# Side-chain edits in a minibinder against a bacterial glutaredoxin

A tyrosine on a loop just ahead of the two active-site cysteines was the landmark of this site on the target, a bacterial glutaredoxin. An 83-residue helical minibinder was modelled against that ring and the helix that follows it. All structures and binding outcomes here were computational, predicted in silico by a model rather than measured.

Target sequence: MAKVEIYTKAYCPYCMRAVMLLRQKQVAYNEYRIDQQPELRPQMLERANGGSTVPQIFINDQHIGGCDEMMALEARGELDPLLA

Starting binder: ALERFKEIRDILQDYLDNPGEDHSDVSEQFLKDAGELVFEVAERKFPDLFDEFMEGSRGMEFTAKEFVRFLNRYVKKLVAMLQ

Co-folded model of the target and the binder:
């Protein structure tokens, strides 16, 4: 089972979409709310290779990117192998 | 789904019209659940509306009030389209 981490904040439709896909695939994930713990934003920036927006997704410590990047992997059939 | 969207519309409109009143029922979790319901219905039944909703949120950092206003716009459209 893959280790999945996602950085999010409240009132974020792209975060909602990403989380809904992970739940649809029945994947356990750790959610980091950067609006609840401000120190998480610098942590996200450091791990995300300059990605400054939410969501940011990591699978087994690999930086996937944001919602668009994860959806692109799904559309290509490449997401499921990463989550295995 | 129509009846639930009517309830959400009324709750969000009341929030917007009566800013001095207690709106503890308009919680972060309530807004998350409402947004996900909009996603589920729009993505399945009204893909052009879904695309508009997503594009309208691109790059936005919403406050609670801004998100209520944004979300209620689409809830109202869904109420009209589902009738």
């Amino acid at each position: 089972m893959a280790k999945v981490e996602i950085y999010t904040k409240a009132y974020c439709p792209y975060c909602m979409r990403a989380v809904m896909l992970l739940r649809q695939k029945q994947v356990a994930y750790n959610e980091y709310r950067i609006d609840q713990q401000p120190e998480l934003r610098p942590q996200m920036l450091e791990r995300a290779n300059g990605g400054s927006t939410v969501p940011q997704i990591f699978i087994n410590d690999q930086h996937i990117g944001g919602c668009d990047e994860m959806m692109a992997l799904e559309a290509r059939g490449e997401l499921d192998p990463l989550l295995a | 789904a129509l009846e639930r969207f009517k309830e959400i519309r009324d709750i969000l409109q009341d929030y917007l019209d009566n800013p001095g009143e207690d709106h503890s029922d308009v919680s972060e979790q309530f807004l998350k659940d409402a947004g996900e319901l909009v996603f589920e219905v729009a993505e399945r039944k009204f893909p052009d509306l879904f695309d508009e909703f997503m594009e309208g949120s691109r790059g936005m950092e919403f406050t609670a009030k801004e998100f209520v206003r944004f979300l209620n716009r689409y809830v109202k459209k869904l109420v009209a389209m589902l009738q």

The landmark was target Y11, which formed a largely nonpolar surface with P13, Y14, M16 and M20, bordered by charged residues. Each candidate was made by editing the binder that was the running best, initially the starting design, and was compared with it.

## E28K + E61L

Binder E28, in helix 2, lay against target A10 and Y11 and formed a salt bridge with R33, while binder E61, in a loop, paired with target K9. Changing them to lysine and leucine was strongly disfavored by the calculation. K28 still touched A10 and Y11 but paired with target D35 instead, and L61 made no lasting contact. Losing both original salt bridges probably hurt, though this candidate could not apportion the blame.

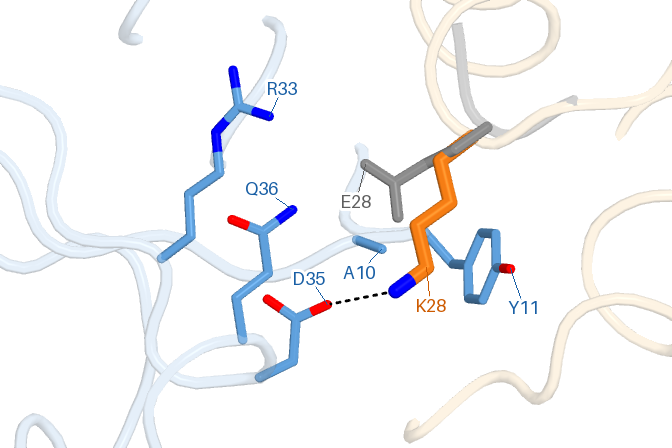
E28K is shown with the old side chain in gray, the new one in orange, and target A10, Y11, R33, D35 and Q36 in blue. Here and below, any dashes link polar atoms that lie close in one sampled model; the text follows the consensus of the predictions, so the two can differ.

## F67E

Glutamate replaced binder F67, a helix 4 residue whose ring rested against target Y11, P13 and M16. The candidate was predicted to bind far worse. The model could not place it reliably on the target, plausibly because a charged group is costly to bury among nonpolar side chains.

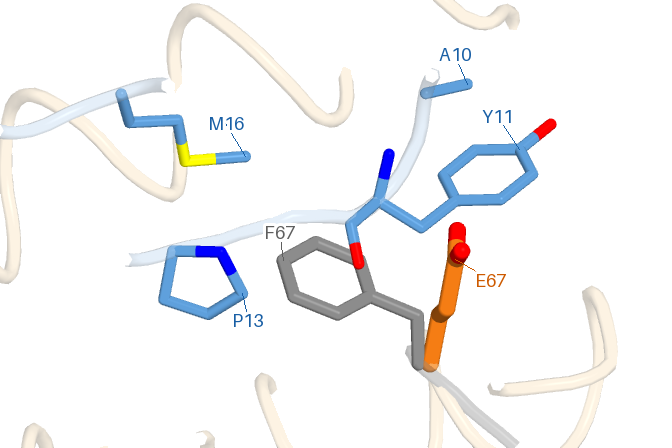
F67E is laid onto the earlier design's pose beside target A10, Y11, P13 and M16.

## S57E

The small S57 in binder helix 3 touched target P13. Glutamate here underperformed in silico. E57 reached both P13 and Y14, but binder F53 and M54 came away from P13, and binder F39 from target R17. The longer, charged side chain may have disturbed its neighbors' packing.

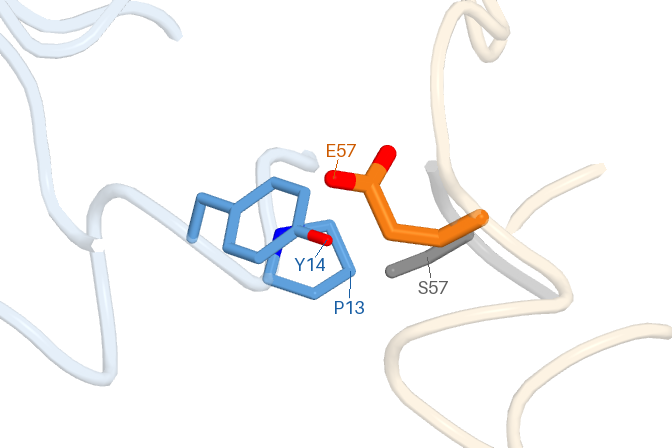
S57E is shown with target P13 and Y14.

## F39W

Binder F39, in helix 2, spanned target P13, M16, R17 and M20. Enlarging it to tryptophan was predicted to destabilize the complex. W39 kept only R17 and M20, which suggested that the bigger ring did not fit the space beside P13 and M16.

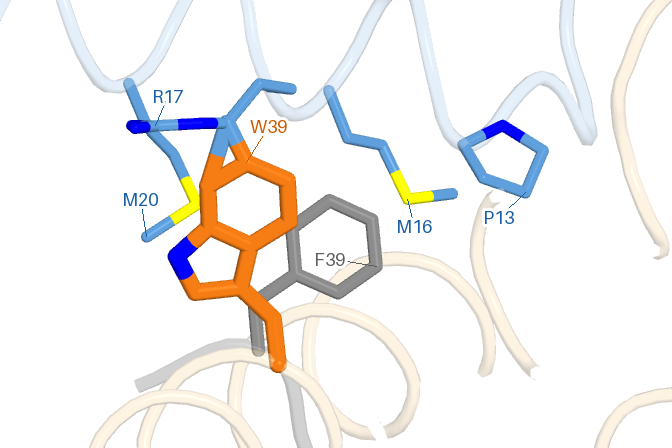
F39W appears against target P13, M16, R17 and M20.

## A64F

This edit put phenylalanine in place of binder A64, whose methyl group met target Y11 from helix 4. By the model, the candidate was less likely to bind. F64 still touched Y11 and gained no new partner, while binder E28 no longer sat near the like-charged target D35. These contacts did not explain the decline, although crowding around Y11 was a possibility.

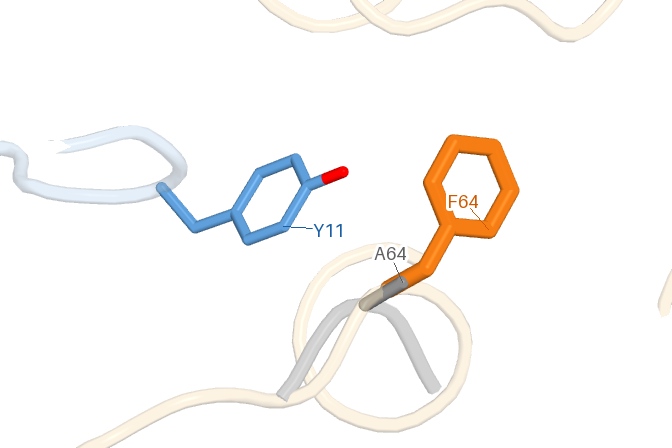
A64F is shown beside target Y11.

## F62K

The binder's loop residue F62 leaned on target Y11 and P13. Its replacement by lysine was disfavored by the calculation. K62 only grazed Y11, so a flexible, charged chain seemed a poor substitute for a flat, nonpolar face.

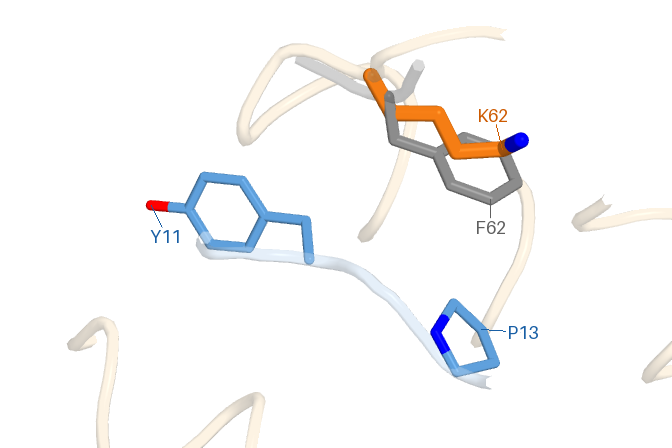
F62K is drawn with target Y11 and P13.

## F67Q

Binder F67, the ring against target Y11, P13 and M16, became glutamine. This candidate underperformed badly in silico, and no dependable bound arrangement emerged. Since glutamine is neutral, charge alone was unlikely to explain the F67E result, and loss of the hydrophobic ring fitted both cases.

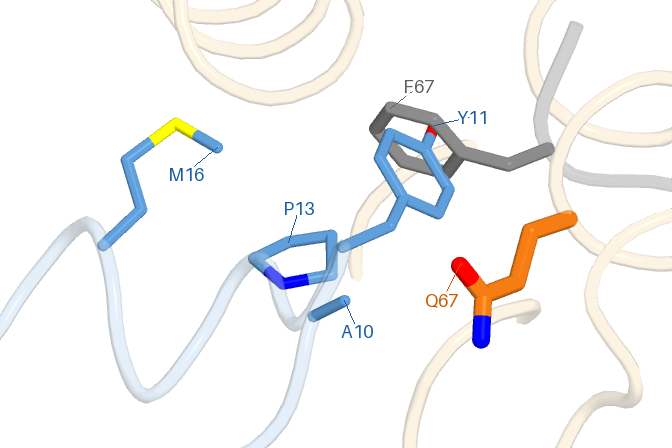
F67Q is shown near target A10, Y11, P13 and M16.

## E61D

Binder E61 both lay against target K9 and formed a salt bridge with it. Aspartate, one methylene shorter, was predicted to stabilize the complex, and E61D was carried forward. D61 kept the salt bridge without the packing. Elsewhere, binder E36 gained contact with target M16, and binder E43 lost its bridge to target R17. The shorter acid may have held the charge pair with less flexibility to give up, but the contacts did not settle the cause.

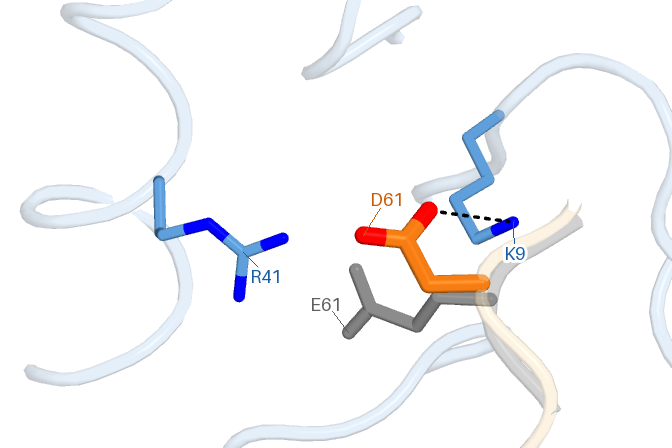
E61D appears with target K9 and R41.

## D61I

Isoleucine replaced the new D61, the binder's partner for target K9. The model judged this candidate far less likely to bind. I61 scarcely reached K9, and binder E36 lost its contact with target M16. Together with the earlier candidate containing E61L, this pointed to a need for negative charge opposite the lysine.

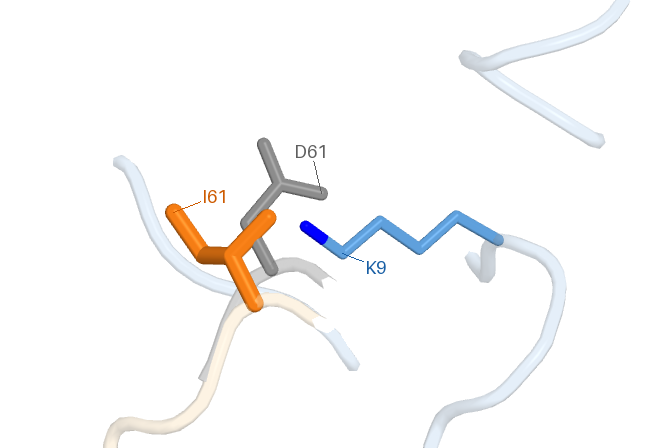
D61I is shown beside target K9.

## F62V + T63Y

In the running best, binder F62 rested on target Y11, and its loop neighbor T63 brushed the same ring. Changing them to valine and tyrosine was predicted to destabilize the complex severely. V62 still met Y11, and Y63 remained marginal. Binder F39 shifted from target R17 to P13 and M16, and binder E43 regained R17, while binder E36 and F53 lost M16 and P13, respectively. This mixed picture gave no clear cause, and neither edit could be singled out.

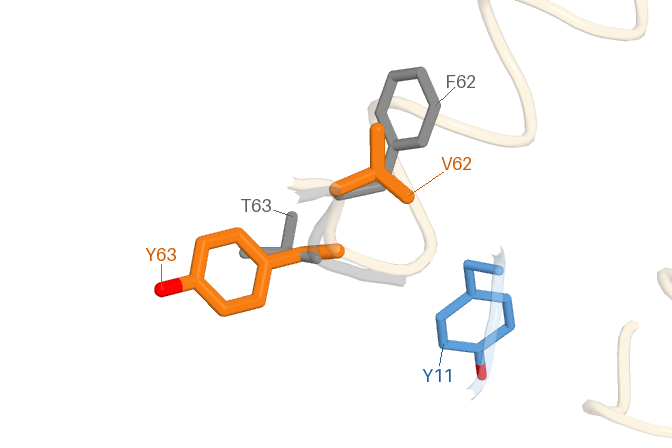
F62V + T63Y is drawn with target Y11.

## M60F

Binder M60, a loop residue in only glancing contact with target K9, became phenylalanine. Predicted binding was essentially unchanged, and the edit was not kept. F60 found no consistent partner on the target, so the ring apparently added nothing to the interface.

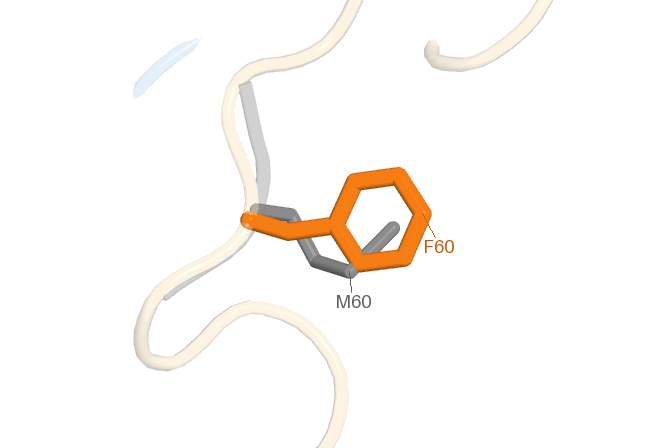
M60F is shown with no target residue close enough to draw.

## E28G

Glycine removed the side chain of binder E28, which touched target A10 and Y11 and paired with R33 close to the acidic D35. The edit was heavily disfavored by the calculation. G28 held no stable contact, and binder F67 lost target M16. Any relief from repulsion by D35 was presumably outweighed by the lost packing and salt bridge, and glycine may also have loosened helix 2.

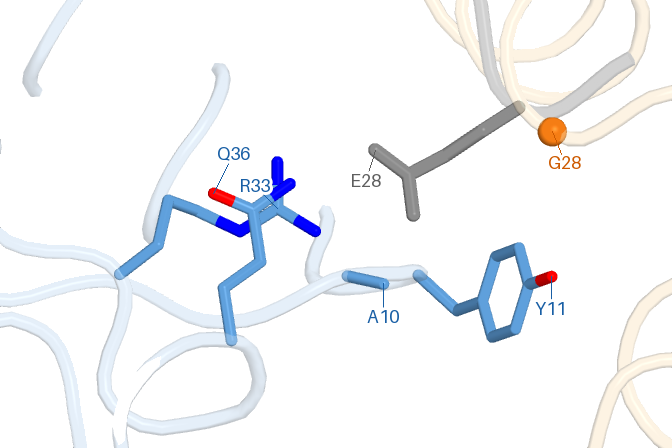
E28G appears with target A10, Y11, R33 and Q36.

## F39Y

Binder F39, which at this stage contacted target R17 and M20, received a hydroxyl group. The tyrosine candidate performed about as well as the running best in silico and was not adopted. Y39 kept both contacts and added a hydrogen bond to R17, while binder F67 lost target M16. The changes may have cancelled, or the hydrogen bond may have offered little over one to water.

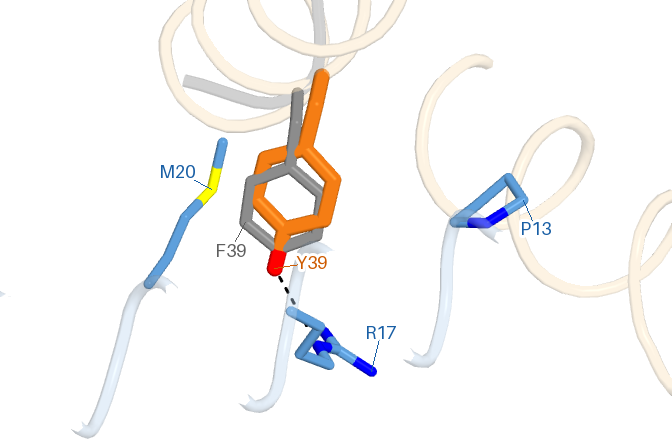
F39Y is shown against target P13, R17 and M20.

## F67I

Isoleucine took the place of binder F67 against target Y11, P13 and M16. The candidate was predicted to bind much worse, and its position on the target was uncertain. With acidic, neutral polar and aliphatic replacements all faring poorly, the position seemed to need phenylalanine's reach and flat shape as well as its hydrophobicity.

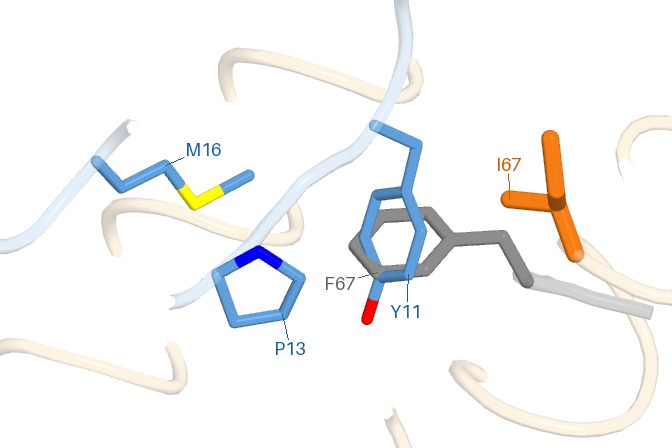
F67I is drawn with target Y11, P13 and M16.

## D25H + F53L

Histidine replaced binder D25, a loop residue with no regular target contact, and leucine replaced binder F53, which touched target P13 from helix 3. This candidate outperformed the running best in silico, and both edits were carried forward alongside E61D.

Neither new side chain engaged the target steadily. Binder F39 moved from target R17 to P13 and M16, and binder E43 recovered its salt bridge with R17, while binder E36 lost M16 and E40 lost its packing on M20. A smaller residue at 53 might have let the helices settle differently, but neither edit was tested alone. A similar rearrangement had also accompanied the disfavored F62V + T63Y, so it could not by itself explain the gain.

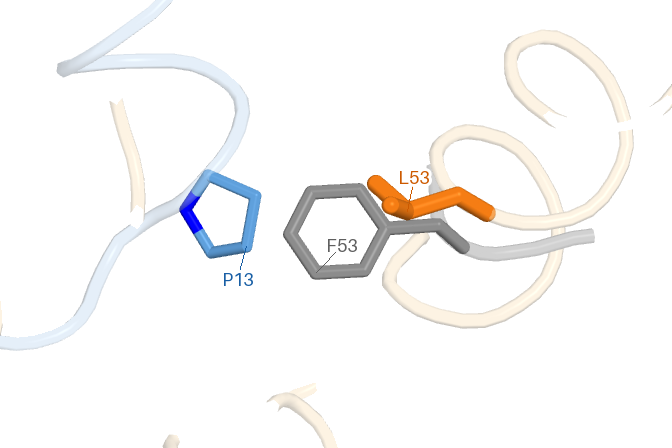
F53L is shown near target P13.

## E28Y

Binder E28, still lying on target A10 and Y11 and paired with R33, became tyrosine. The candidate was less likely to bind, by the model. Y28 preserved the packing but not the salt bridge. The decline was milder than with glycine in the earlier background, which suggested that packing and charge both contributed.

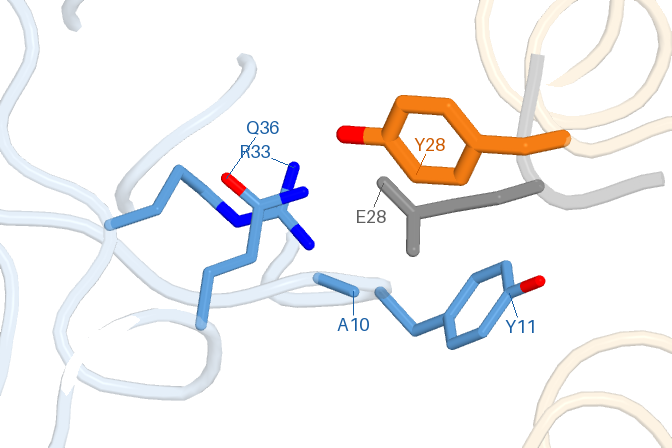
E28Y appears beside target A10, Y11, R33 and Q36.

## T63Y

Binder T63, at the fringe of target Y11, was changed to tyrosine with F62 left in place. The edit was predicted to destabilize the complex greatly, and the model gave no trustworthy placement. T63Y could therefore have accounted for the earlier F62V + T63Y result, leaving the effect of F62V unknown. Threonine may have shaped the loop or capped the start of helix 4, roles that need little target contact.

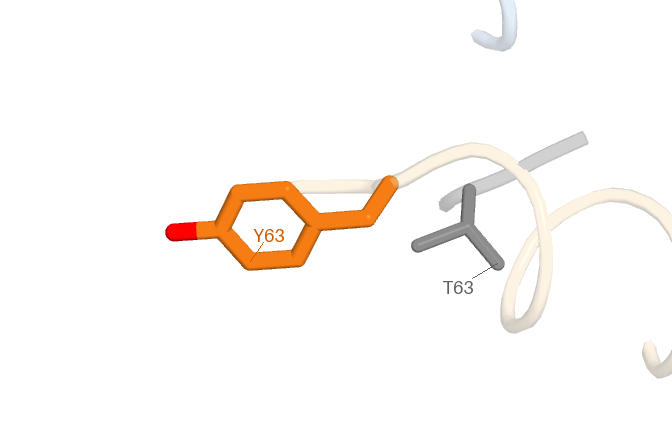
T63Y is shown with no target residue within drawing distance.

## E40D

Binder E40, in helix 2, by now only skimmed target M20. Shortening it to aspartate made no appreciable difference to the calculation, so E40 stayed. D40 was just as peripheral, consistent with a position where the acid's length mattered little.

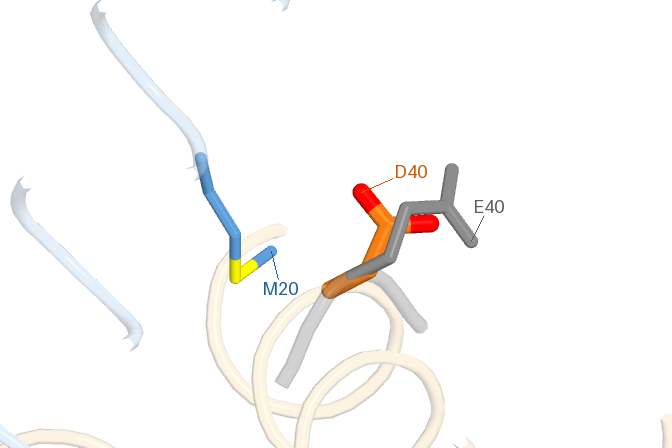
E40D is drawn next to target M20.

## F39I

Isoleucine replaced binder F39, which now covered target P13, M16 and M20. The edit was favored by the calculation and was kept. I39 held the same partners. Around it, binder E36, E43 and L53 gained packing against target M16, R17 and P13, respectively, although binder F62 lost P13. With tryptophan disfavored and tyrosine neutral, the likely reading was that a compact hydrophobic side chain covered this patch while letting its neighbors approach.

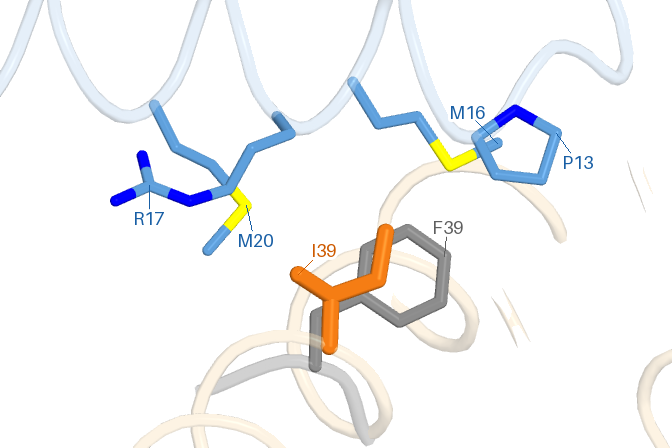
F39I is shown against target P13, M16, R17 and M20.

## D25H + F39I + F53L + E61D

The overall best design combined these edits. It was predicted to bind far better than the start, and its interface was modelled with confidence.

Final binder: ALERFKEIRDILQDYLDNPGEDHSHVSEQFLKDAGELVIEVAERKFPDLFDELMEGSRGMDFTAKEFVRFLNRYVKKLVAMLQ

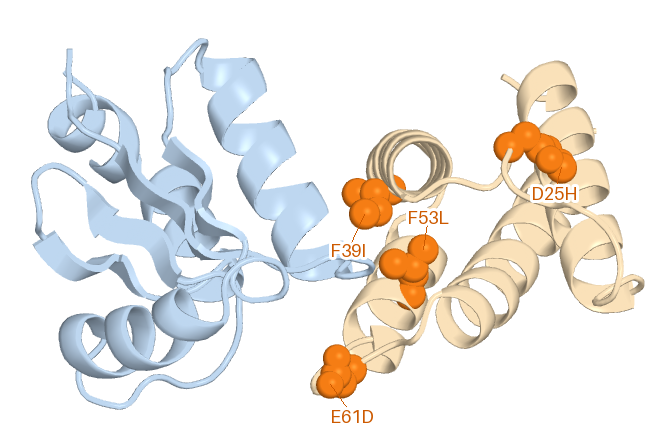
The whole final complex is shown with the target in pale blue, the binder in pale orange, and the side chains that differ from the start as orange spheres.

## What this target wanted from a binder

The predictions favored a closely fitted nonpolar center. Binder F67 spanned target Y11, P13 and M16 and tolerated none of the replacements tried. Binder L31, F62 and A64 also surrounded Y11, with phenylalanine preferred to lysine at 62. Along the target helix, a compact I39 covered P13, M16 and M20, while binder L53, M54 and S57 gathered at P13.

Around that center, the calculation favored acids facing the target's bases: glutamate at binder position 28 for R33, and aspartate at 61 for K9. The final model also paired binder E36 with target R23, E43 with R17 and R58 with D68, and target Y14 made hydrogen bonds with binder R58 and, through the backbone, M54. No edit tested those interactions directly.

The predictions argued against added bulk such as tryptophan at binder position 39, glutamate at 57 or phenylalanine at 64, and against removing the ring at 67 or the acids at 28 and 61. The edits tried at the peripheral positions 40 and 60 were neutral, but slight contact did not guarantee freedom to edit: at 63, the model strongly preferred threonine to tyrosine.